# Designing a minibinder for a Deinococcus response regulator

The target is a response regulator from Deinococcus, possibly a single domain of it.

Target sequence: MLMRMAEALYWSPSQTRALRWGAYLHDIGKIAIPDVVLLKPGALDAGEWAVMRSHVSEGLHFVAALGFLPATALEVVRDHHERWNGQGYPAGKVGCEISLAGRLFALCDVYDALTSKRPYKAAWTAEAALCEIAGQAGRHFDPVLTGVFVELLACETGRLD

Starting binder: MISFRDLVSYQLIFFRIALIALREIRAFGEANHLFRDGERRSLDRLIRKVEEQIERLERIEAQ

Predicted structure:
């Protein structure tokens, strides 16, 4: 899904590769999270959440150490928990303060999470996931990019060869 | 209530995907002569840490 969003926005092959690298590495900072937190099956308390949220800064530390990585890859790692309405972390960025790469990734990441079988939920239908994502336009997600995302997925079932 | 095994399997998926990207980045940096000042060594250490994490989680999953 992420690659199709990049194509719709006319991203170059090199920008698209950087976006994919950022997407695959977005949670790399979890390597620094202790197993007692990472593998806790129950709810995390406030202190444990602070440890878990540090995966953003830890991940950025690892990725930024490679000077040749394009900014797009770093932007995904840095921004993937920011929310359009400013209620995200680590910086609490609002609107377009969040990188375009981070805003694109957030849609695709949540769609994948909703439509995949996860430890705490069954997989949703694509239609149910799109309804939820559209309902978060202007809150969790960039409202313009949400519109593009919904249109792309609606065309999937109607695609003519 | 989430099962412990399902949580371990979930974390494994992420680390395996991360390893794919790290190996691609290593190959790209080598092929294009982009590494500077110990960056290759730092990337190799990170790849080893991820490999060890995957092996550890696989052992836990098998229990």
């Amino acid at each position: 899904m992420l690659m199709r969003m990049a194509e719709a926005l006319y991203w170059s092959p090199s920008q698209t590769r950087a976006l994919r690298w950022g997407a695959y590495l977005h949670d790399i900072g979890k390597i620094a999270i202790p197993d007692v937190v990472l593998l806790k099956p129950g709810a995390l308390d406030a202190g444990e959440w602070a440890v878990m949220r540090s995966h953003v800064s830890e991940g950025l530390h690892f990725v930024a150490a490679l000077g040749f990585l394009p900014a797009t890859a770093l932007e995904v790692v840095r921004d993937h928990h920011e929310r359009w309405n400013g209620q995200g972390y680590p910086a609490g960025k609002v609107g377009c303060e969040i990188s375009l790469a981070g805003r694109l990734f957030a849609l695709c990441d949540v769609y994948d999470a909703l439509t995949s079988k996860r430890p705490y939920k069954a997989a949703w239908t694509a239609e149910a996931a799109l309804c939820e994502i559209a309902g978060q336009a202007g809150r969790h997600f960039d409202p313009v990019l949400t519109g593009v995302f919904v249109e792309l997925l609606a065309c999937e079932t109607g695609r003519l060869d | 209530m989430i099962s412990f095994r399902d949580l371990v399997s979930y974390q494994l998926i992420f680390f395996r995907i991360a390893l794919i990207a790290l190996r691609e980045i290593r190959a790209f940096g080598e092929a294009n002569h982009l590494f500077r000042d110990g960056e290759r060594r730092s990337l190799d250490r990170l790849i080893r840490k991820v490999e060890e994490q995957i092996e550890r989680l696989e052992r836990i999953e098998a229990q």

All structures and binding outcomes here are computed predictions, not measurements.

## 1. Candidate F15M, E24D

Q: The starting design is the first reference. In its first helix, Phe15 lies against target Lys30, Ile31 and Leu38, while Glu24 forms a salt bridge to target Arg20 and a hydrogen bond to Trp21. What do F15M and E24D do?

A: Computed binding holds steady, and the reference stays. Met15 keeps only Ile31, and the shorter Asp24 keeps only Trp21, suggesting that the salt bridge is dispensable.

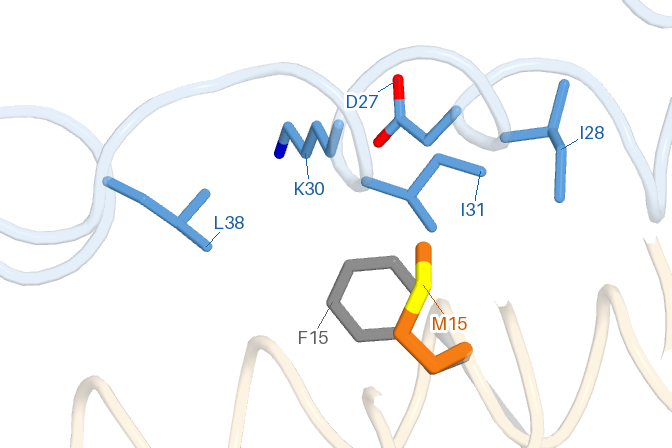
F15M beside target Lys30, Ile31 and Leu38, with the old side chain gray, the new one orange and target residues blue. Throughout, dashed lines are the polar contacts of just the one model drawn; the discussion ignores those that don't recur across predictions.

## 2. Candidate Q11N, A21L, L46E

Q: Binder Gln11 hydrogen-bonds to target Lys30 and touches Leu38, Ala21 sits against target Tyr24 and Leu25, and second-helix Leu46 meets target Phe62. How do Q11N, A21L and L46E fare?

A: Computed binding goes down sharply, so none is kept. Asn11 loses the hydrogen bond, Glu46 puts a charge against Phe62, and Leu21 also reaches target Trp21 as binder Ile20 leaves Tyr24. Crowding or a poorly solvated charge could be responsible.

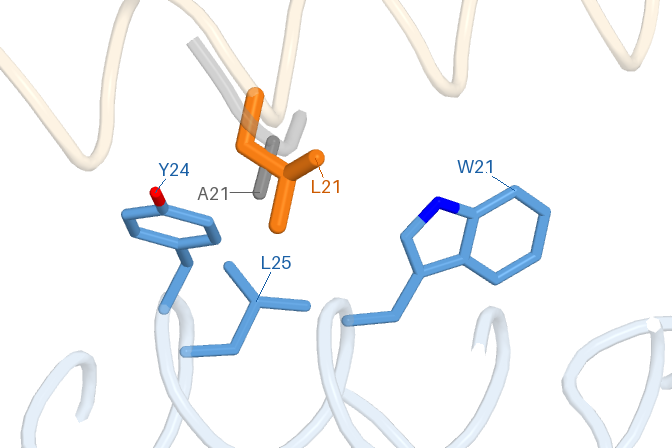
A21L with target Trp21, Tyr24 and Leu25.

## 3. Candidate I17K, K49R

Q: Binder Ile17 rests on target Tyr24, and Lys49 on target Ile31. What follows from I17K and K49R?

A: The pair is expected to enhance affinity, and this candidate becomes the reference. Both new residues keep the same partners, so the contacts do not explain the gain or show which change supplies it.

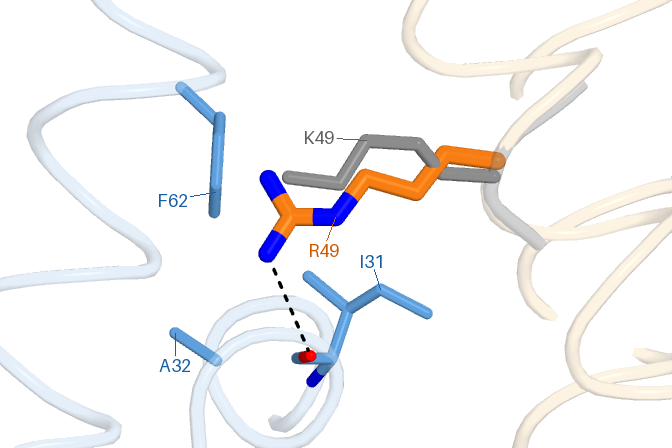
K49R near target Ile31, Ala32 and Phe62.

## 4. Candidate L7R, F15Y, L22R

Q: Binder Leu7 touches target Leu39, Lys40 and Pro119; Phe15 touches target Lys30, Ile31 and Leu38; and Leu22 touches target Leu25. What is the effect of L7R, F15Y and L22R?

A: Together they are expected to reduce affinity greatly and are discarded. Arg7 and Tyr15 hydrogen-bond to the target backbone at Lys40 and Ile31, respectively, but lose other contacts. Both arginines adjoin target leucines, and the new bonds probably cannot repay placing charge on a greasy surface.

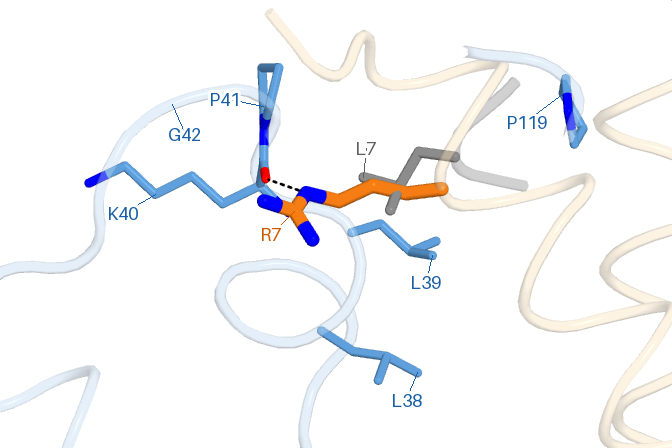
L7R among target Leu39, Lys40 and Pro119.

## 5. Candidate G29A

Q: Gly29, in the binder's first helix, only grazes target Phe68. Does G29A make a difference?

A: Computed binding is essentially unchanged, and the reference stands. The added methyl group reaches Phe68, but this small contact apparently adds little.

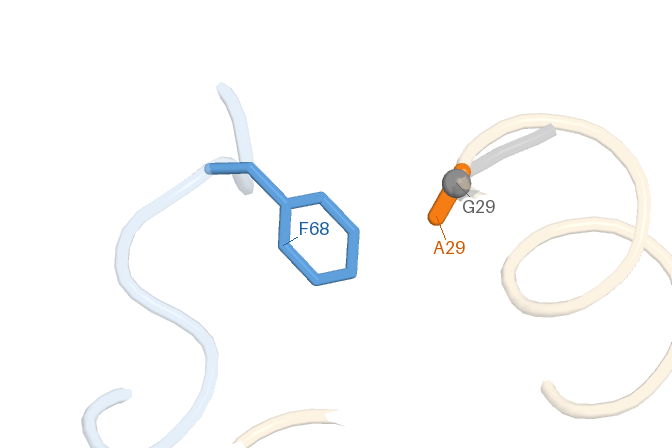
G29A next to target Phe68.

## 6. Candidate F14A

Q: Binder Phe14 spreads across target Leu25, His26, Asp27 and Ile28. What happens with F14A?

A: Computed binding goes up, making this the new reference. Ala14 makes almost no contact, but binder Ala18 now meets target Ile28 and forms a backbone-to-backbone hydrogen bond with Tyr24. Binder Gln11 also bonds to the backbone of target Leu38. The bulky ring may have been holding the helix away from the target.

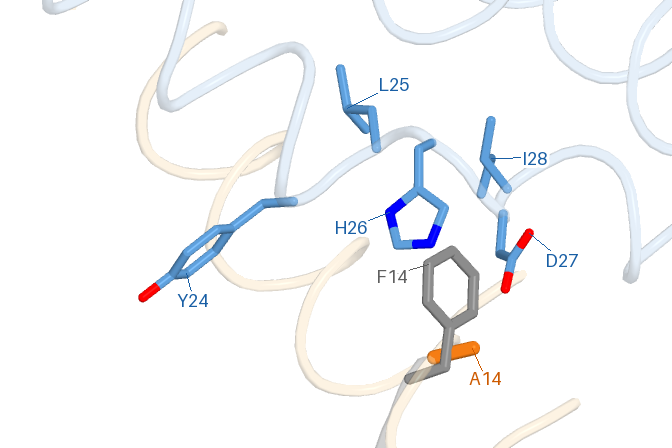
F14A facing target Tyr24 through Ile28.

## 7. Candidate K17N, R49H, R56H

Q: Binder Lys17 contacts target Tyr24, Arg49 contacts target Ile31, and Arg56 forms a salt bridge with target Asp35. Where do K17N, R49H and R56H lead?

A: Predicted affinity stays about level, so the reference is retained. Asn17 and His49 keep their partners, and His56 hydrogen-bonds to Asp35. None of these positions seems to require a full positive charge.

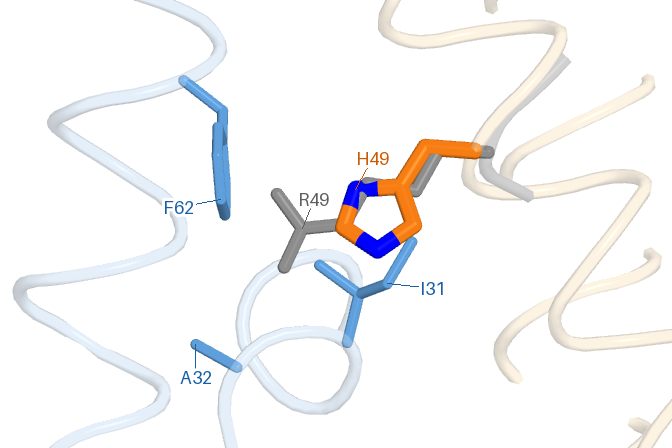
R49H near target Ile31, Ala32 and Phe62.

## 8. Candidate F4K, E24H, F28V

Q: Along the binder's first helix, Phe4 touches target Leu39, Glu24 bonds to target Arg20 and Trp21, and Phe28 lies against target Arg17 and Trp21. How does the design respond to F4K, E24H and F28V?

A: Computed binding hardly moves, and the changes are not adopted. Lys4 finds no stable partner and Val28 keeps only Trp21. His24 loses the salt bridge but still bonds to Trp21 and picks up Arg17, perhaps offsetting the losses.

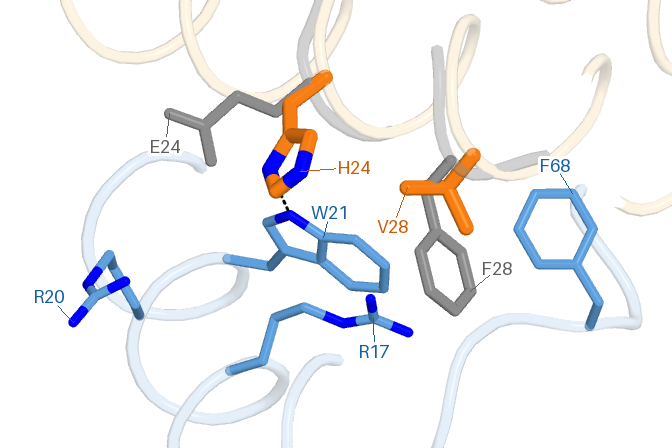
E24H and F28V around target Arg17, Arg20 and Trp21.

## 9. Candidate I2P, K17A

Q: Ile2, in the binder's opening loop, touches target Tyr120, and Lys17 touches target Tyr24. What comes of I2P and K17A?

A: No real shift in affinity is predicted, and the reference remains. Pro2 and Ala17 each keep their tyrosine partner, so a long side chain appears unnecessary at position 17.

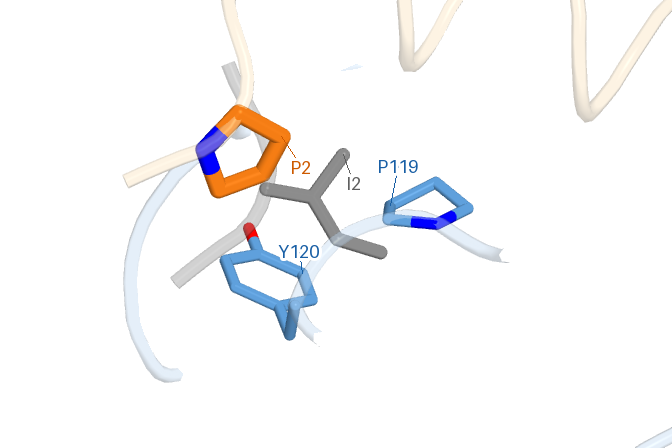
I2P beside target Pro119 and Tyr120.

## 10. Candidate Q11N, Q53S, R56H

Q: Binder Gln11 hydrogen-bonds to target Lys30 and the Leu38 backbone. In the second helix, Gln53 touches target Ile31 and Arg56 pairs with target Asp35. What do Q11N, Q53S and R56H bring?

A: This combination is expected to enhance affinity and takes over as the reference. Asn11 touches Leu38 without either hydrogen bond, Ser53 stays on Ile31, and His56 touches and hydrogen-bonds to Asp35. Binder Leu22 and Leu46 now reach target Ile28, and Arg49 reaches target Phe62. Shorter side chains may let the helices settle closer, though no single change can be credited.

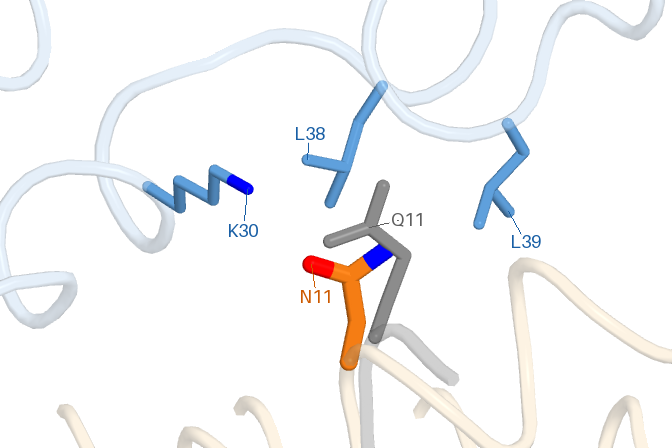
Q11N with target Lys30, Leu38 and Leu39.

## 11. Candidate D6E, R49A

Q: Binder Asp6 adjoins target Tyr120, while Arg49 lies across target Ile31 and Phe62. Do D6E and R49A alter the prediction?

A: Computed binding is much the same, leaving the reference in place. Glu6 keeps Tyr120, whereas Ala49 only brushes Ile31. The arginine's contacts therefore look optional.

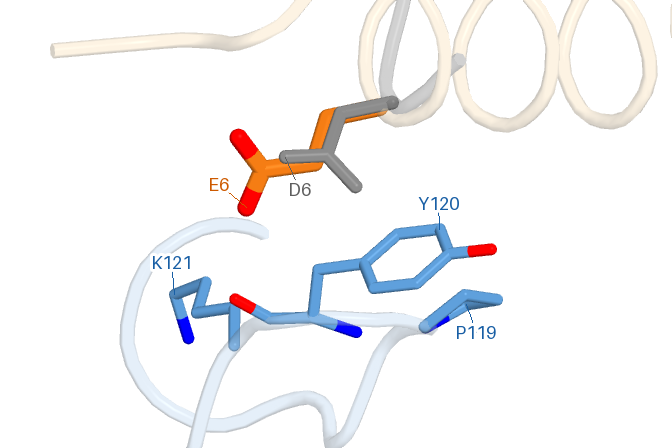
D6E near target Pro119, Tyr120 and Lys121.

## 12. Candidate L7E, L22Q

Q: Binder Leu7 rests against target Leu39 and Lys40, and Leu22 against target Leu25 and Ile28. What results from L7E and L22Q?

A: Computed binding goes down steeply, and both are dropped. The binder cannot be placed reliably, so its new contacts are unknown. As in candidate 4, both leucines become polar or charged, which suggests that at least one needs to be hydrophobic.

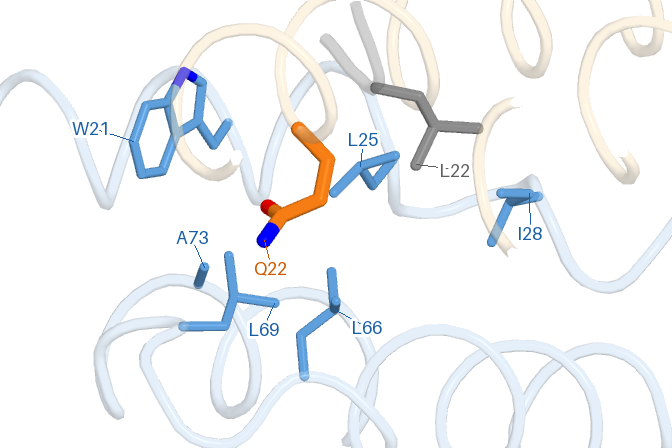
L22Q overlaid on the reference's pose, near target Leu25 and Ile28.

## 13. Candidate F4Y

Q: Phe4, at the start of the binder's first helix, touches target Leu39. How does F4Y compare?

A: The two are about even in predicted affinity, so Phe4 stays. Tyr4 keeps Leu39, and its hydroxyl finds no target partner. Since lysine was also tolerated here, the position seems undemanding.

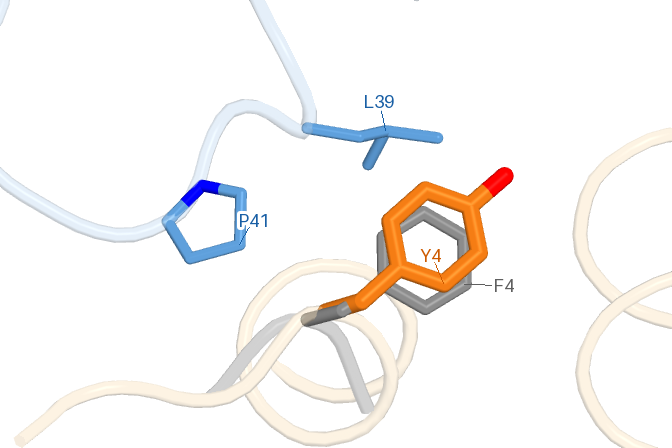
F4Y beside target Leu39 and Pro41.

## 14. Candidate L7F, A21L

Q: Binder Leu7 contacts target Leu39 and Lys40, and Ala21 nestles among target Trp21, Tyr24 and Leu25. What do L7F and A21L produce?

A: They are expected to reduce affinity substantially and are set aside. Phe7 adds target Pro41, and Leu21 keeps the alanine's partners. However, binder Ala18 loses its Tyr24 backbone bond and its Ile28 contact, and Ile20 leaves Tyr24. Leu21 may wedge the helix outward, although Phe7 could contribute.

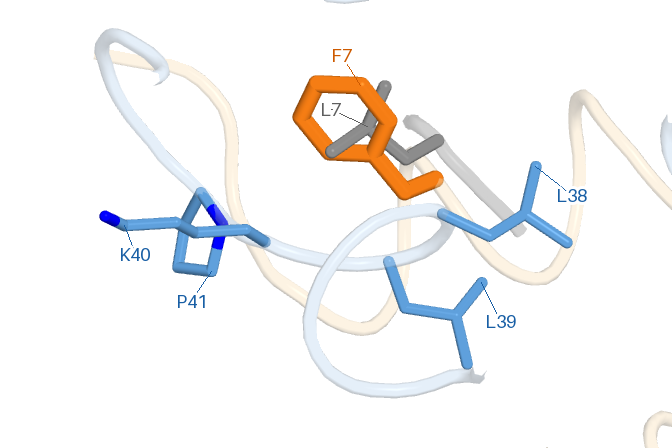
L7F with target Leu39, Lys40 and Pro41.

## 15. Candidate Y10I, K17N

Q: Binder Tyr10 leans on target Arg118, and Lys17 on target Tyr24. What is predicted for Y10I and K17N?

A: Computed binding neither rises nor falls appreciably, and the reference holds. Ile10 touches target Tyr120 instead, while Asn17 stays on Tyr24. One contact with this target loop seems about as good as the other.

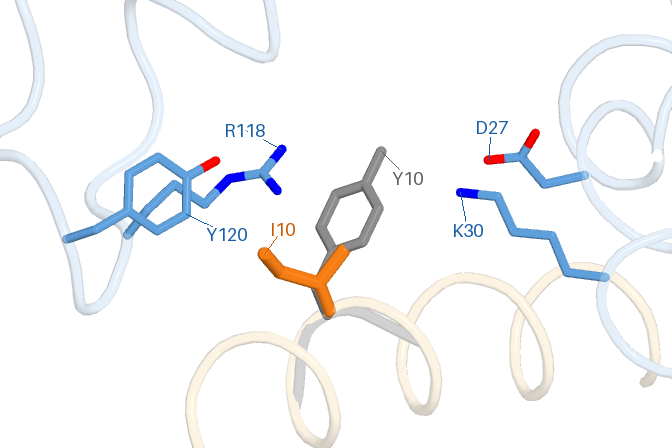
Y10I near target Arg118 and Tyr120.

## 16. Candidate A21L, H56F, L57F

Q: Binder Ala21 sits among target Trp21, Tyr24 and Leu25, His56 hydrogen-bonds to target Asp35, and Leu57 touches target Leu39. How do A21L, H56F and L57F turn out?

A: Computed binding goes down by a wide margin, so the reference is kept. Phe56 cannot supply the hydrogen bond, and Phe57 adds target Leu38. Binder Ala18 and Ile20 lose the same contacts as in candidate 14. Every candidate with A21L falls sharply, making crowding there the likeliest cause, though it is never tested alone.

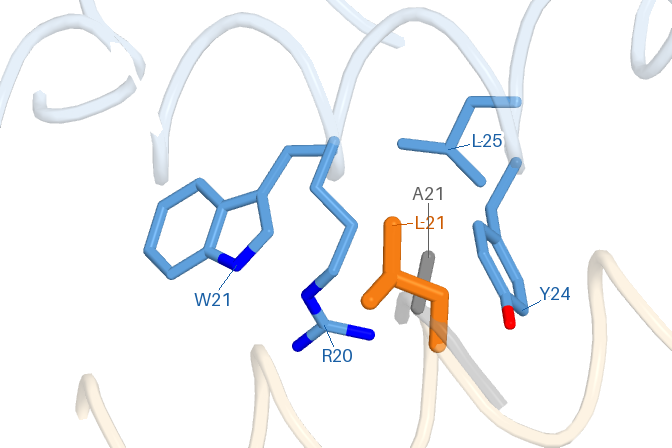
A21L amid target Trp21, Tyr24 and Leu25.

## 17. Candidate F4Y, Y10I

Q: Binder Phe4 touches target Leu39, and Tyr10 touches target Arg118. What happens when F4Y and Y10I are combined?

A: Affinity is expected to stay similar, and neither is carried forward. Tyr4 keeps Leu39 and Ile10 again shifts to target Tyr120, consistent with both positions being permissive.

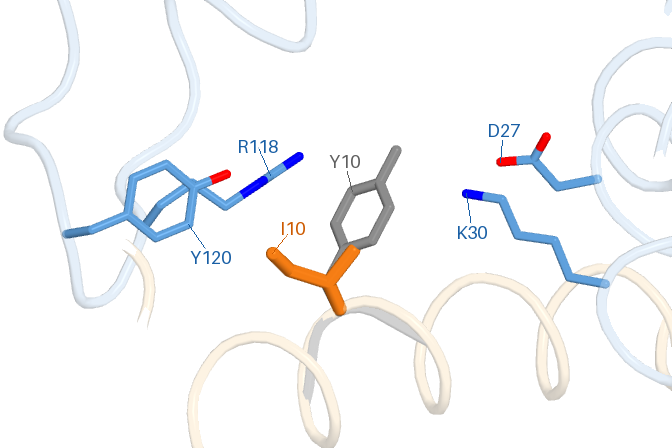
Y10I with target Asp27, Lys30, Arg118 and Tyr120.

## 18. Candidate D6E, L7I

Q: Binder Asp6 touches target Tyr120, and Leu7 touches target Leu39 and Lys40. What is the result of D6E and L7I?

A: Computed binding remains comparable, and the reference is unchanged. Glu6 keeps Tyr120, while Ile7 keeps Leu39 and trades Lys40 for Pro41. A hydrophobic side chain of similar size appears to serve equally well.

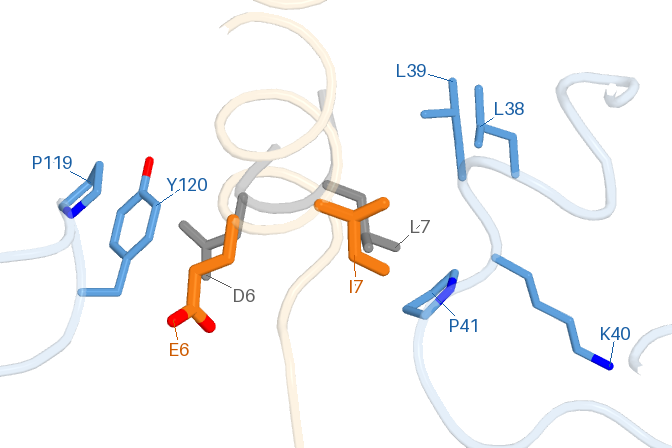
L7I and D6E near target Leu39, Lys40, Pro41 and Tyr120.

## The final design

Candidate 10 is the best overall, carrying Q11N, F14A, I17K, K49R, Q53S and R56H. Its interface is modelled with confidence, and its computed binding is far above that of the starting design.

Final binder: MISFRDLVSYNLIAFRKALIALREIRAFGEANHLFRDGERRSLDRLIRRVEESIEHLERIEAQ

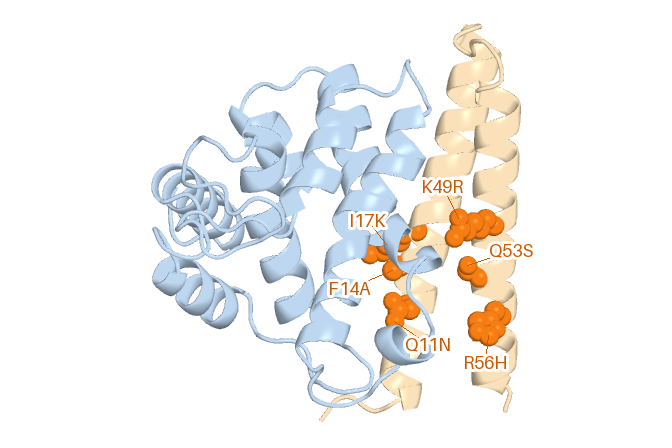
The final complex, with the target pale blue, the binder pale orange and the changed side chains as orange spheres.

## What this target wants from a binder

The predictions favor a first helix that lies close against target Tyr24 through Ile28, with alanine at binder positions 14, 18 and 21. Only F14A is shown to help on its own; Ala18 is never varied.

They also favor hydrophobic side chains around that core: leucine or isoleucine at binder position 7 for target Leu39, Leu22 for target Leu25 and Ile28, and Leu46 for target Ile28 and Phe62. This evidence comes from combined changes. Binder Ile25, Leu34 and Phe35 cover target Phe68, but their importance is untested.

Compact polar residues at binder positions 11, 53 and 56 are favored as a set, with His56 hydrogen-bonding to target Asp35. Positions 2, 4, 6, 10, 17, 24, 28 and 49 tolerate variation, and neither starting salt bridge appears essential.

The predictions argue against bulk at binder positions 14 and 21, and against replacing the leucines at 7, 22 and 46 with charged or polar residues. On this target, a close fit seems to matter more than added contacts or hydrogen bonds.